Mutating a nanobody against a bacterial DUF1905 domain-containing protein

The target, a bacterial DUF1905 domain-containing protein: MKEPGINYQFSAKVCHHSSSPEMPGWMLVLLPKKLSFEIRKLFKELEEGWGRMKVIAQIGKSEWRTAIWFDTKQGTYLLPIKAEIRKKEQIVKDQVVNIVIMINI

The starting nanobody, numbered sequentially along the chain: QVQLQESGGGLVQAGGSLRLSCAASGRGFLIPPMGWYRQAPGKERELVATIGILGSTDYADSVRGRFTIARDNAKNTVYLQMNSLNPEDTAVYYCNAQALSDDDDSAYDYWGQGTQVTVSS

Modelled complex:
Amino acid sequence: MKEPGINYQFSAKVCHHSSSPEMPGWMLVLLPKKLSFEIRKLFKELEEGWGRMKVIAQIGKSEWRTAIWFDTKQGTYLLPIKAEIRKKEQIVKDQVVNIVIMINI
Amino acid sequence: QVQLQESGGGLVQAGGSLRLSCAASGRGFLIPPMGWYRQAPGKERELVATIGILGSTDYADSVRGRFTIARDNAKNTVYLQMNSLNPEDTAVYYCNAQALSDDDDSAYDYWGQGTQVTVSS
């Protein structure tokens, strides 16, 4: 392995966001603002399109490929937590979870 | 999974306006981050405008102030309002959605077929 990824660990509260009351919403966390700025400063060239960055995320025993998206109004990256992971790790809205993300450079 | 249908392209004189639409559909659909790209002949595809999960918007510098992206969540449709068009805006415009897939734990891009915008001088 020539260039291992960089790991970031943080805690965040799980939030629910629905863009339509008739549709299921997103369950997501916001990365801390200081961490988001550090990541963007170091890895902005890895962002795809409009601020998407592929990562490997870990919560508890679950590890999965996903992405973070930079949100310009929040000034932070967002990490969605897909339903399979929420079920396996018993994650609910408003729970504070400890998260590791790996960004490969 | 996600299907994207673009409309609203056409021929317009310089200084004119067009509105593009991109309707998104699919089973089990969450409203994804969506955006518009464009590709002029002989050039690489470039990002034009985006609207994120929480509704935040961003624009390429070349279109900022002239183009506006908006989302109608009730219709699962994203619009690109293009004002003050000039010939350099001539391109095929593509709608893109950045969905997450459960199948292989990766993010996927979904693309529309493209709609031609031609701006005559």
């Amino acid at each position: 392995m020539k260039e291992p990824g960089i790991n970031y660990q943080f805690s965040a509260k799980v939030c629910h966001h629905s863009s339509s009351p008739e549709m299921p919403g997103w369950m997501l966390v916001l990365l801390p603002k200081k961490l988001s700025f550090e990541i963007r400063k170091l890895f902005k060239e890895l962002e795809e399109g409009w601020g998407r960055m592929k990562v490997i995320a870990q919560i508890g025993k679950s590890e999965w490929r996903t992405a973070i998206w930079f949100d310009t109004k929040q000034g932070t990256y967002l990490l969605p937590i897909k339903a399979e992971i929420r079920k396996k790790e018993q994650i609910v809205k408003d729970q504070v979870v400890n998260i590791v993300i790996m960004i490969n450079i | 999974q996600v299907q994207l249908q673009e409309s609203g392209g056409g021929l317009v004189q310089a200084g004119g306006s067009l509105r593009l639409s991109c309707a998104a559909s699919g089973r089990g659909f969450l409203i994804p981050p969506m955006g518009w790209y464009r590709q002029a002949p002989g050039k690489e595809r470039e990002l034009v405008a985006t609207i994120g999960i929480l509704g935040s918007t961003d624009y390429a510098d070349s279109v900022r102030g002239r183009f506006t992206i908006a989302r109608d969540n009730a219709k699962n449709t994203v619009y690109l309002q293009m004002n003050s068009l000039n010939p350099e805006d001539t391109a095929v415009y593509y709608c893109n959605a950045q969905a997450l897939s459960d199948d292989d734990d990766s993010a996927y891009d979904y693309w529309g077929q493209g709609t031609q915008v031609t701006v005559s001088s």

All structures, and all verdicts on whether a mutation strengthens, weakens or maintains binding, come from computation rather than measurement.

Q: What does P32L/D58W/D102L do to the starting binder?

A: Predicted affinity decreases, so the start remains the incumbent, the design each step builds on. The original residues only graze target W26, T72 and K82, respectively. With larger, hydrophobic replacements the binder cannot be placed reliably, leaving the cause unclear.

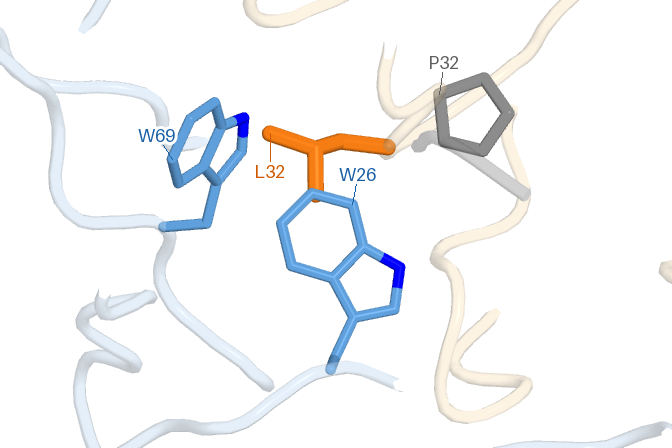
P32L near target W26 and W69, with the old side chain gray, the new one orange and target residues blue. The close-ups each come from a single predicted structure, whose polar contacts are dashed; a bond that most other predictions lack is treated as absent in the text.

Q: How does P32F/P33R, in CDR1, fare?

A: It is predicted to be neutral and is not kept. F32 reaches a hydrophobic patch of target L28, W69, L78 and P80, but R33 gives up the proline's packing against target W50 and W69. Gain and loss may cancel.

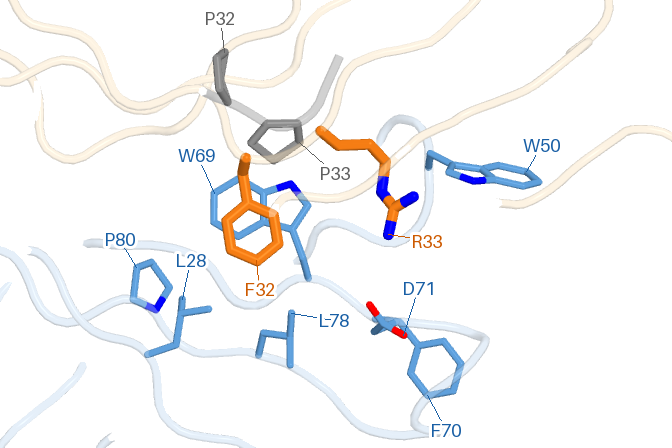
P32F/P33R with target L28, W50, W69, L78 and P80.

Q: What about I53L/Q98D/A107Y?

A: Predicted affinity is far lower. In the incumbent, I53 lies against target W26 and W69, Q98 hydrogen-bonds to target W50 and W69, and A107 meets target R52. The mutant has no dependable pose to show which change matters.

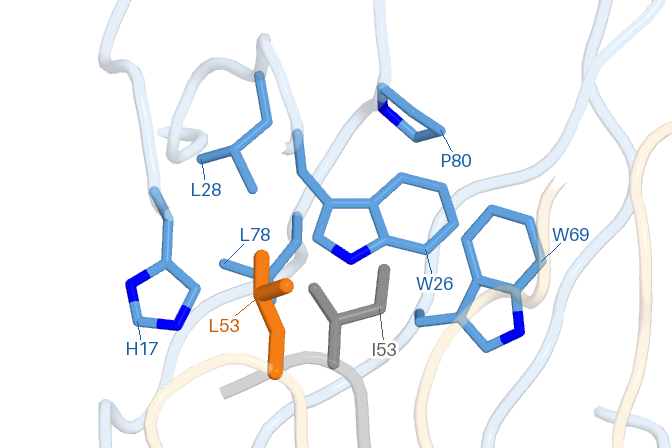
I53L with target H17, W26 and W69.

Q: Does L54V/S106R make a difference?

A: It is predicted to be very harmful. L54 normally contacts target H17, Q74 and L78, while S106 has no lasting partner. Valine may be too short for that site, though the mutant's placement is too uncertain to tell.

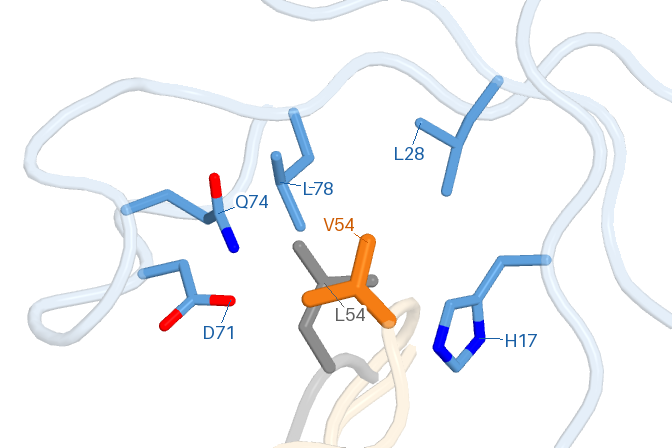
L54V with target H17, Q74 and L78.

Q: What follows from L54F/D102F/D109G?

A: Predicted affinity decreases sharply. The step adds two aromatic rings and removes the carboxylate with which D109 forms a salt bridge to target R52. No trustworthy pose emerges to separate these effects.

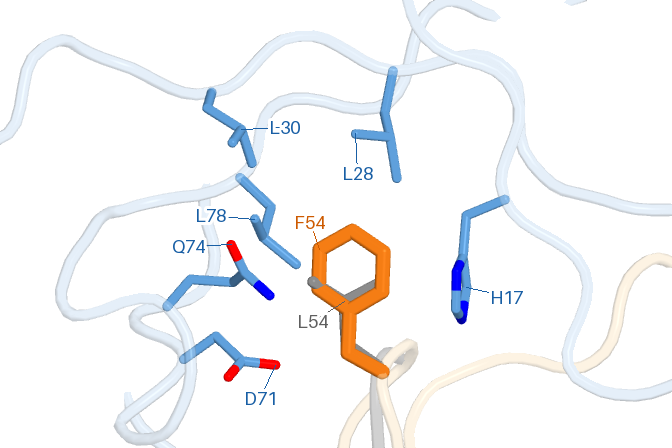
L54F with target H17, D71, Q74 and L78.

Q: How does S56Y/D105N compare with the incumbent?

A: It is predicted to be deleterious. Beforehand, S56 hydrogen-bonds to target D71 and D105 pairs with the charge of target K82. Tyrosine may crowd the first site and asparagine lacks the charge for the second, but the new contacts are unresolved.

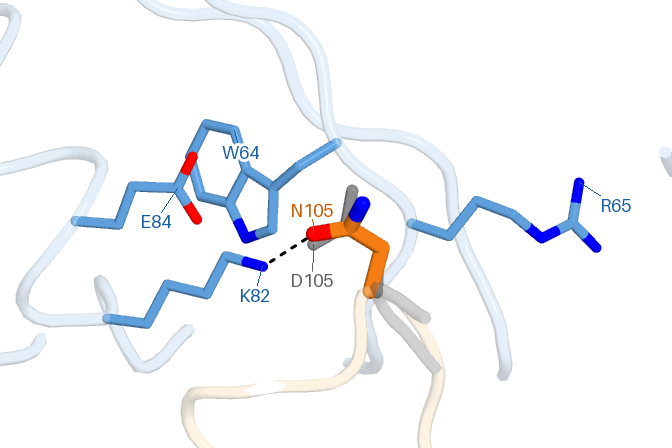
D105N with target R65 and K82.

Q: What happens with P33W/T50M?

A: It is predicted to boost binding greatly and becomes the incumbent. W33 retains the proline's contacts with target W50 and W69 and adds a hydrogen bond to the target F70 backbone, which proline cannot donate. M50, like the threonine, rests against target W50, and its longer, nonpolar side chain may suit that ring better. The binder shifts, bringing its L30 onto target P80 and its P32 onto target W69. Neither mutation can be credited alone.

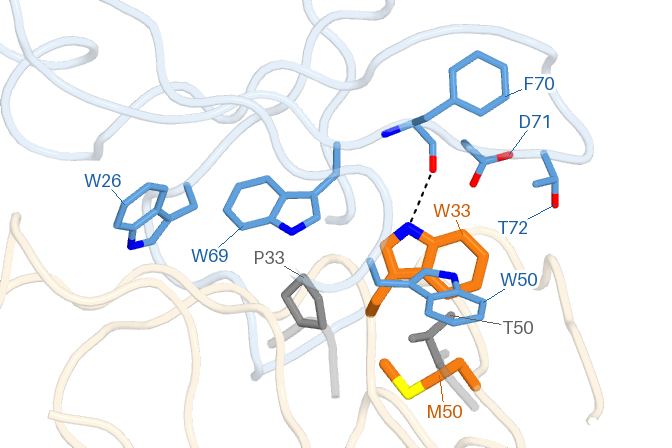
P33W/T50M with target W50, W69 and F70.

Q: On this new incumbent, what does L54F/S56R/D109S do?

A: Predicted affinity is lower. F54 still reaches target Q74 and L78, and D109 had only a marginal contact to lose. R56, however, keeps the serine's hydrogen bond to target T72 while losing those to target D71 and K73, suggesting that this loop suits a small polar residue. Binder W33 also loses its bond to target F70.

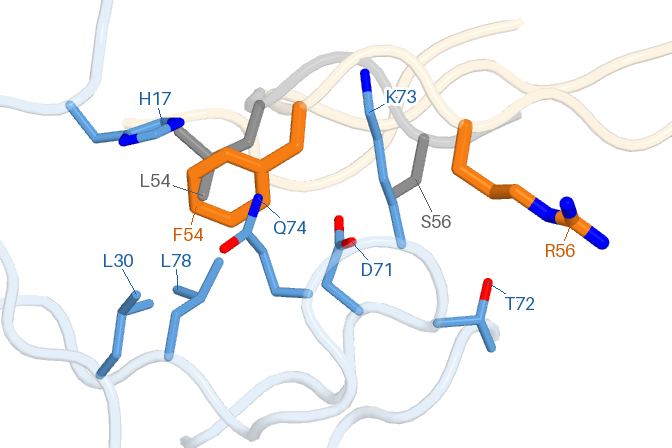
L54F/S56R with target D71, T72, K73, Q74 and L78.

Q: And G55Q/D58L/D105Q?

A: This step is predicted to be strongly deleterious. L58 touches target W50 as the aspartate does, and neither glutamine finds a firm partner. The cost may be indirect: W33 loses its bond to target F70, and Q98 its packing against target W50 and its bond to target R52.

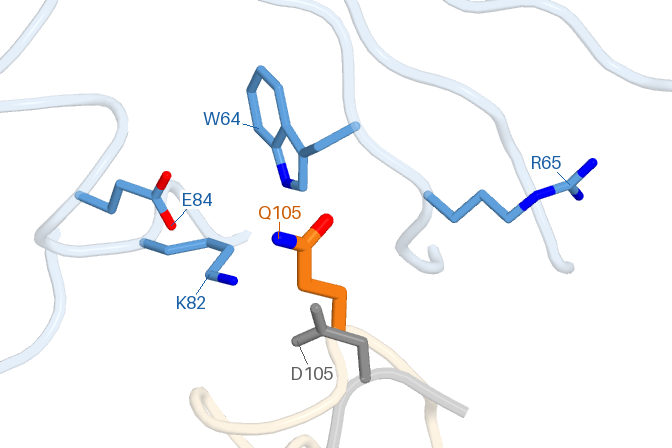
D105Q with target W64, R65 and K82.

Q: Where does G28A/G55N/D105R lead?

A: Predicted affinity is much lower. Old and new residues alike make little contact, so direct interactions explain little. Both steps replacing G55 fare badly, perhaps because CDR2 needs glycine's backbone freedom, but both also remove D105.

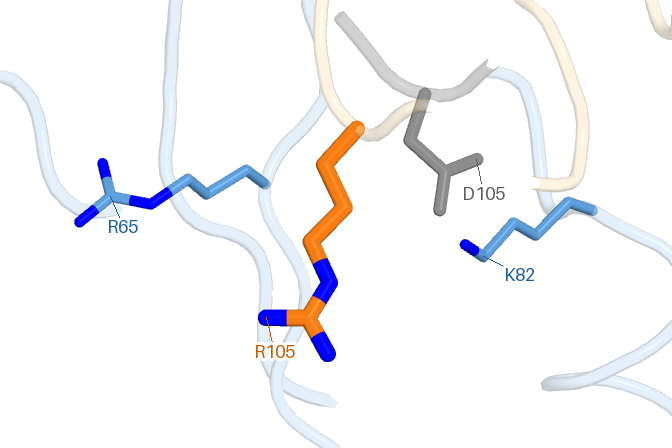
D105R with target R65 and K82.

Q: What is the effect of W33R/Q98E/S106D?

A: It is predicted to diminish binding. R33 preserves the tryptophan's contacts with target W50, W69 and F70, E98 still bonds to the target W50 backbone, and position 106 stays unengaged. Binder Y108, though, loses target R52 and K54. Similar contacts need not be equally favorable, since partly burying a charge can be costly.

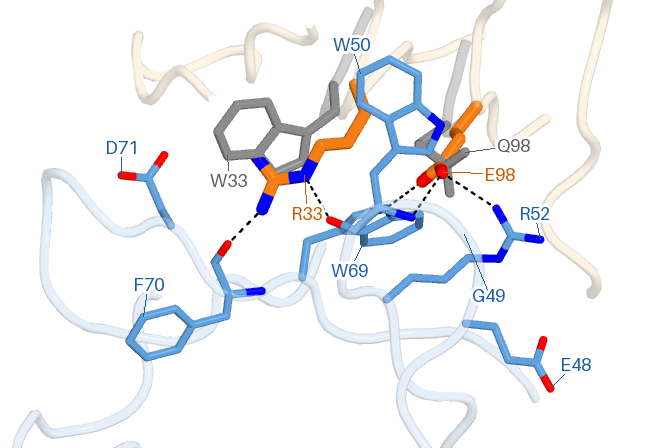
W33R/Q98E with target W50, R52, W69 and F70.

Q: How does D58K/L100I/D102E turn out?

A: Predicted affinity increases, and this becomes the incumbent. K58 stays against target W50, I100 keeps the leucine's hydrophobic site at target W26, W69 and P80, and E102 touches target W26 without the aspartate's hydrogen bond. These contacts offer no clear explanation. The benefit may lie in small adjustments elsewhere, as P32 gains target L78 and Y108 gains target E48.

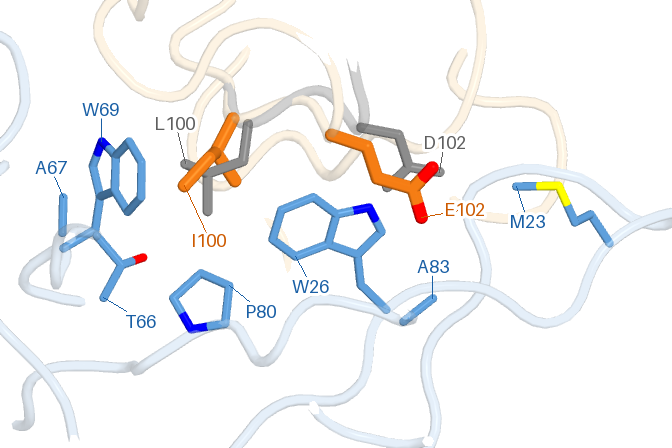
L100I/D102E with target W26, W69 and P80.

Q: What comes of F29S/Q98E/Y108H?

A: Predicted affinity decreases steeply. Position 29 only brushes target W26 either way. E98 gains a salt bridge to target R52, but H108 loses the tyrosine's contacts with target E48 and R52, and W33 no longer bonds to target F70.

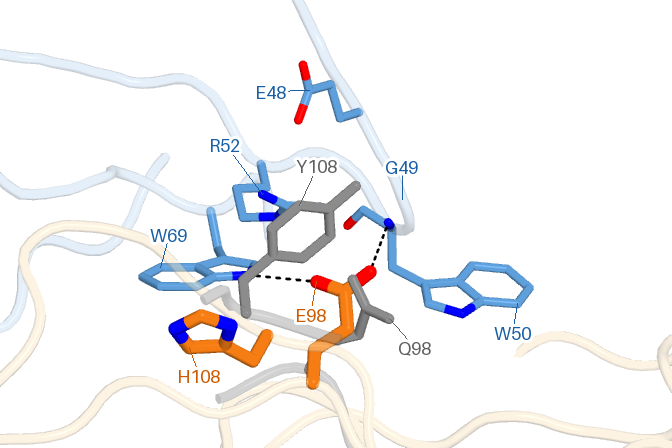
Q98E/Y108H with target E48, W50 and R52.

Q: What if F29S/Q98E is made with Y108 left intact?

A: This too is predicted to be very harmful, so the drop does not require Y108H. E98 again pairs with target R52, while W33 loses its bond to target F70 and I100 leaves target P80. The salt bridge may come at the expense of the surrounding fit.

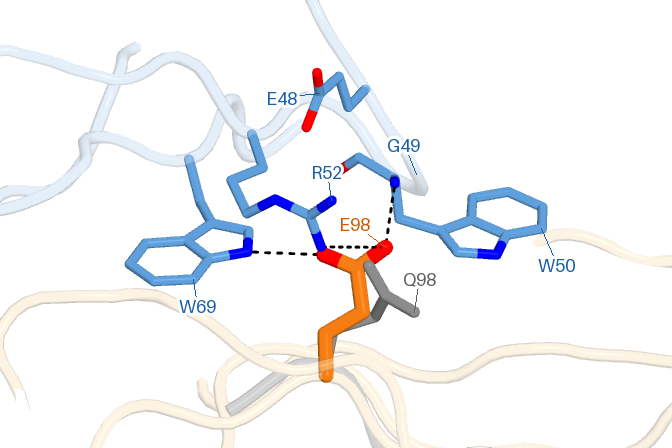
Q98E with target W50, R52 and W69.

Q: How does L30Y/Q98E fare?

A: Predicted affinity is again far lower. Binder Y30 keeps the leucine's partners, target W26, L28 and P80, and E98 forms its salt bridge, but P32, I100 and Y108 each lose some packing. The shared Q98E is the likeliest cause, although it is never tested alone.

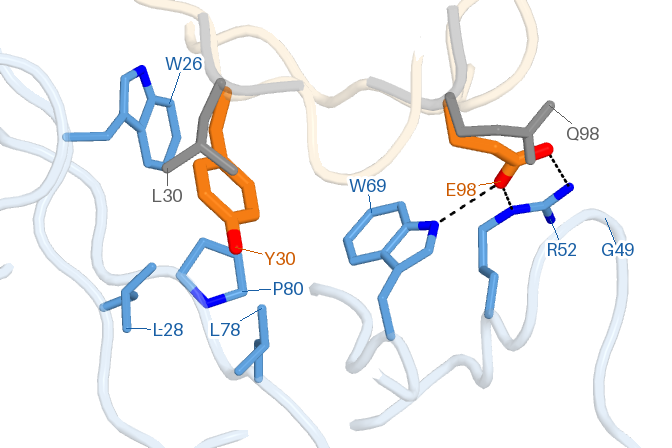
L30Y/Q98E with target W26, L28, R52, W69 and P80.

Q: What does P32I/S106D do?

A: It is predicted to diminish binding. I32 meets target W69 and L78 as the proline does, and D106 loses the serine's faint contact with target R52. Binder L30 slips off target L28 and P80, and W33 loses its bond to target F70. Proline's rigidity may help position its neighbors in this design.

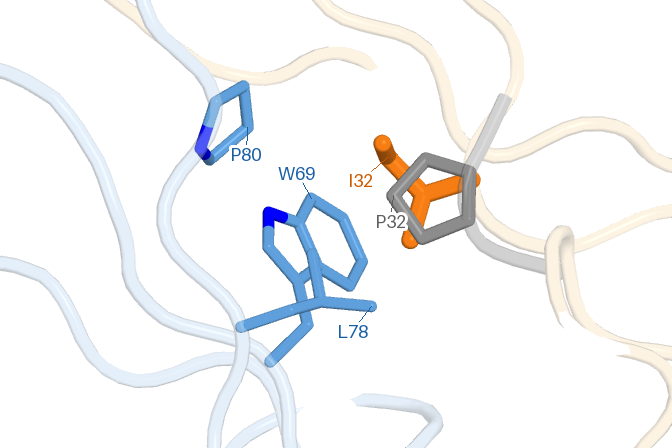
P32I with target W69, L78 and P80.

The best design overall carries P33W/T50M/D58K/L100I/D102E, with a confidently modelled interface and far higher predicted affinity than the start: QVQLQESGGGLVQAGGSLRLSCAASGRGFLIPWMGWYRQAPGKERELVAMIGILGSTKYADSVRGRFTIARDNAKNTVYLQMNSLNPEDTAVYYCNAQAISEDDDSAYDYWGQGTQVTVSS

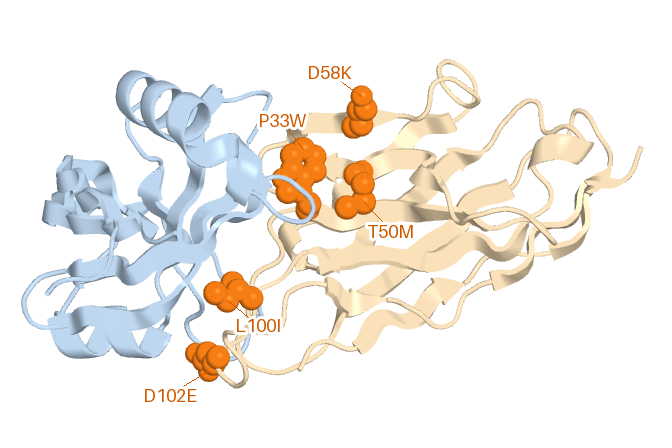
The final complex, with the target pale blue, the binder pale orange and the side chains of P33W/T50M/D58K/L100I/D102E as orange spheres.

The predictions favor a binder that covers the target's tryptophans. Target W50 is surrounded by binder W33, Y37, L47, M50, K58 and Q98, and the largest gain comes from pairing an aromatic hydrogen-bond donor at 33 with a flexible hydrophobic residue at 50. The patch of target W26, L28, W69, L78 and P80 takes nonpolar side chains at binder L30, P32, I53 and I100. Small, polar S56 bonds to the target's D71 to K73 stretch with L54 alongside, neutral Q98 bonds to the target W50 backbone, and aromatic Y108 lies against target E48 and R52.

The predictions disfavor designs with an acidic residue at binder position 98, even when it makes a salt bridge, and those that replace binder L54, G55, S56 or D105, or lose the bond from W33 to target F70. Because every step combines mutations, these preferences for individual positions remain inferences.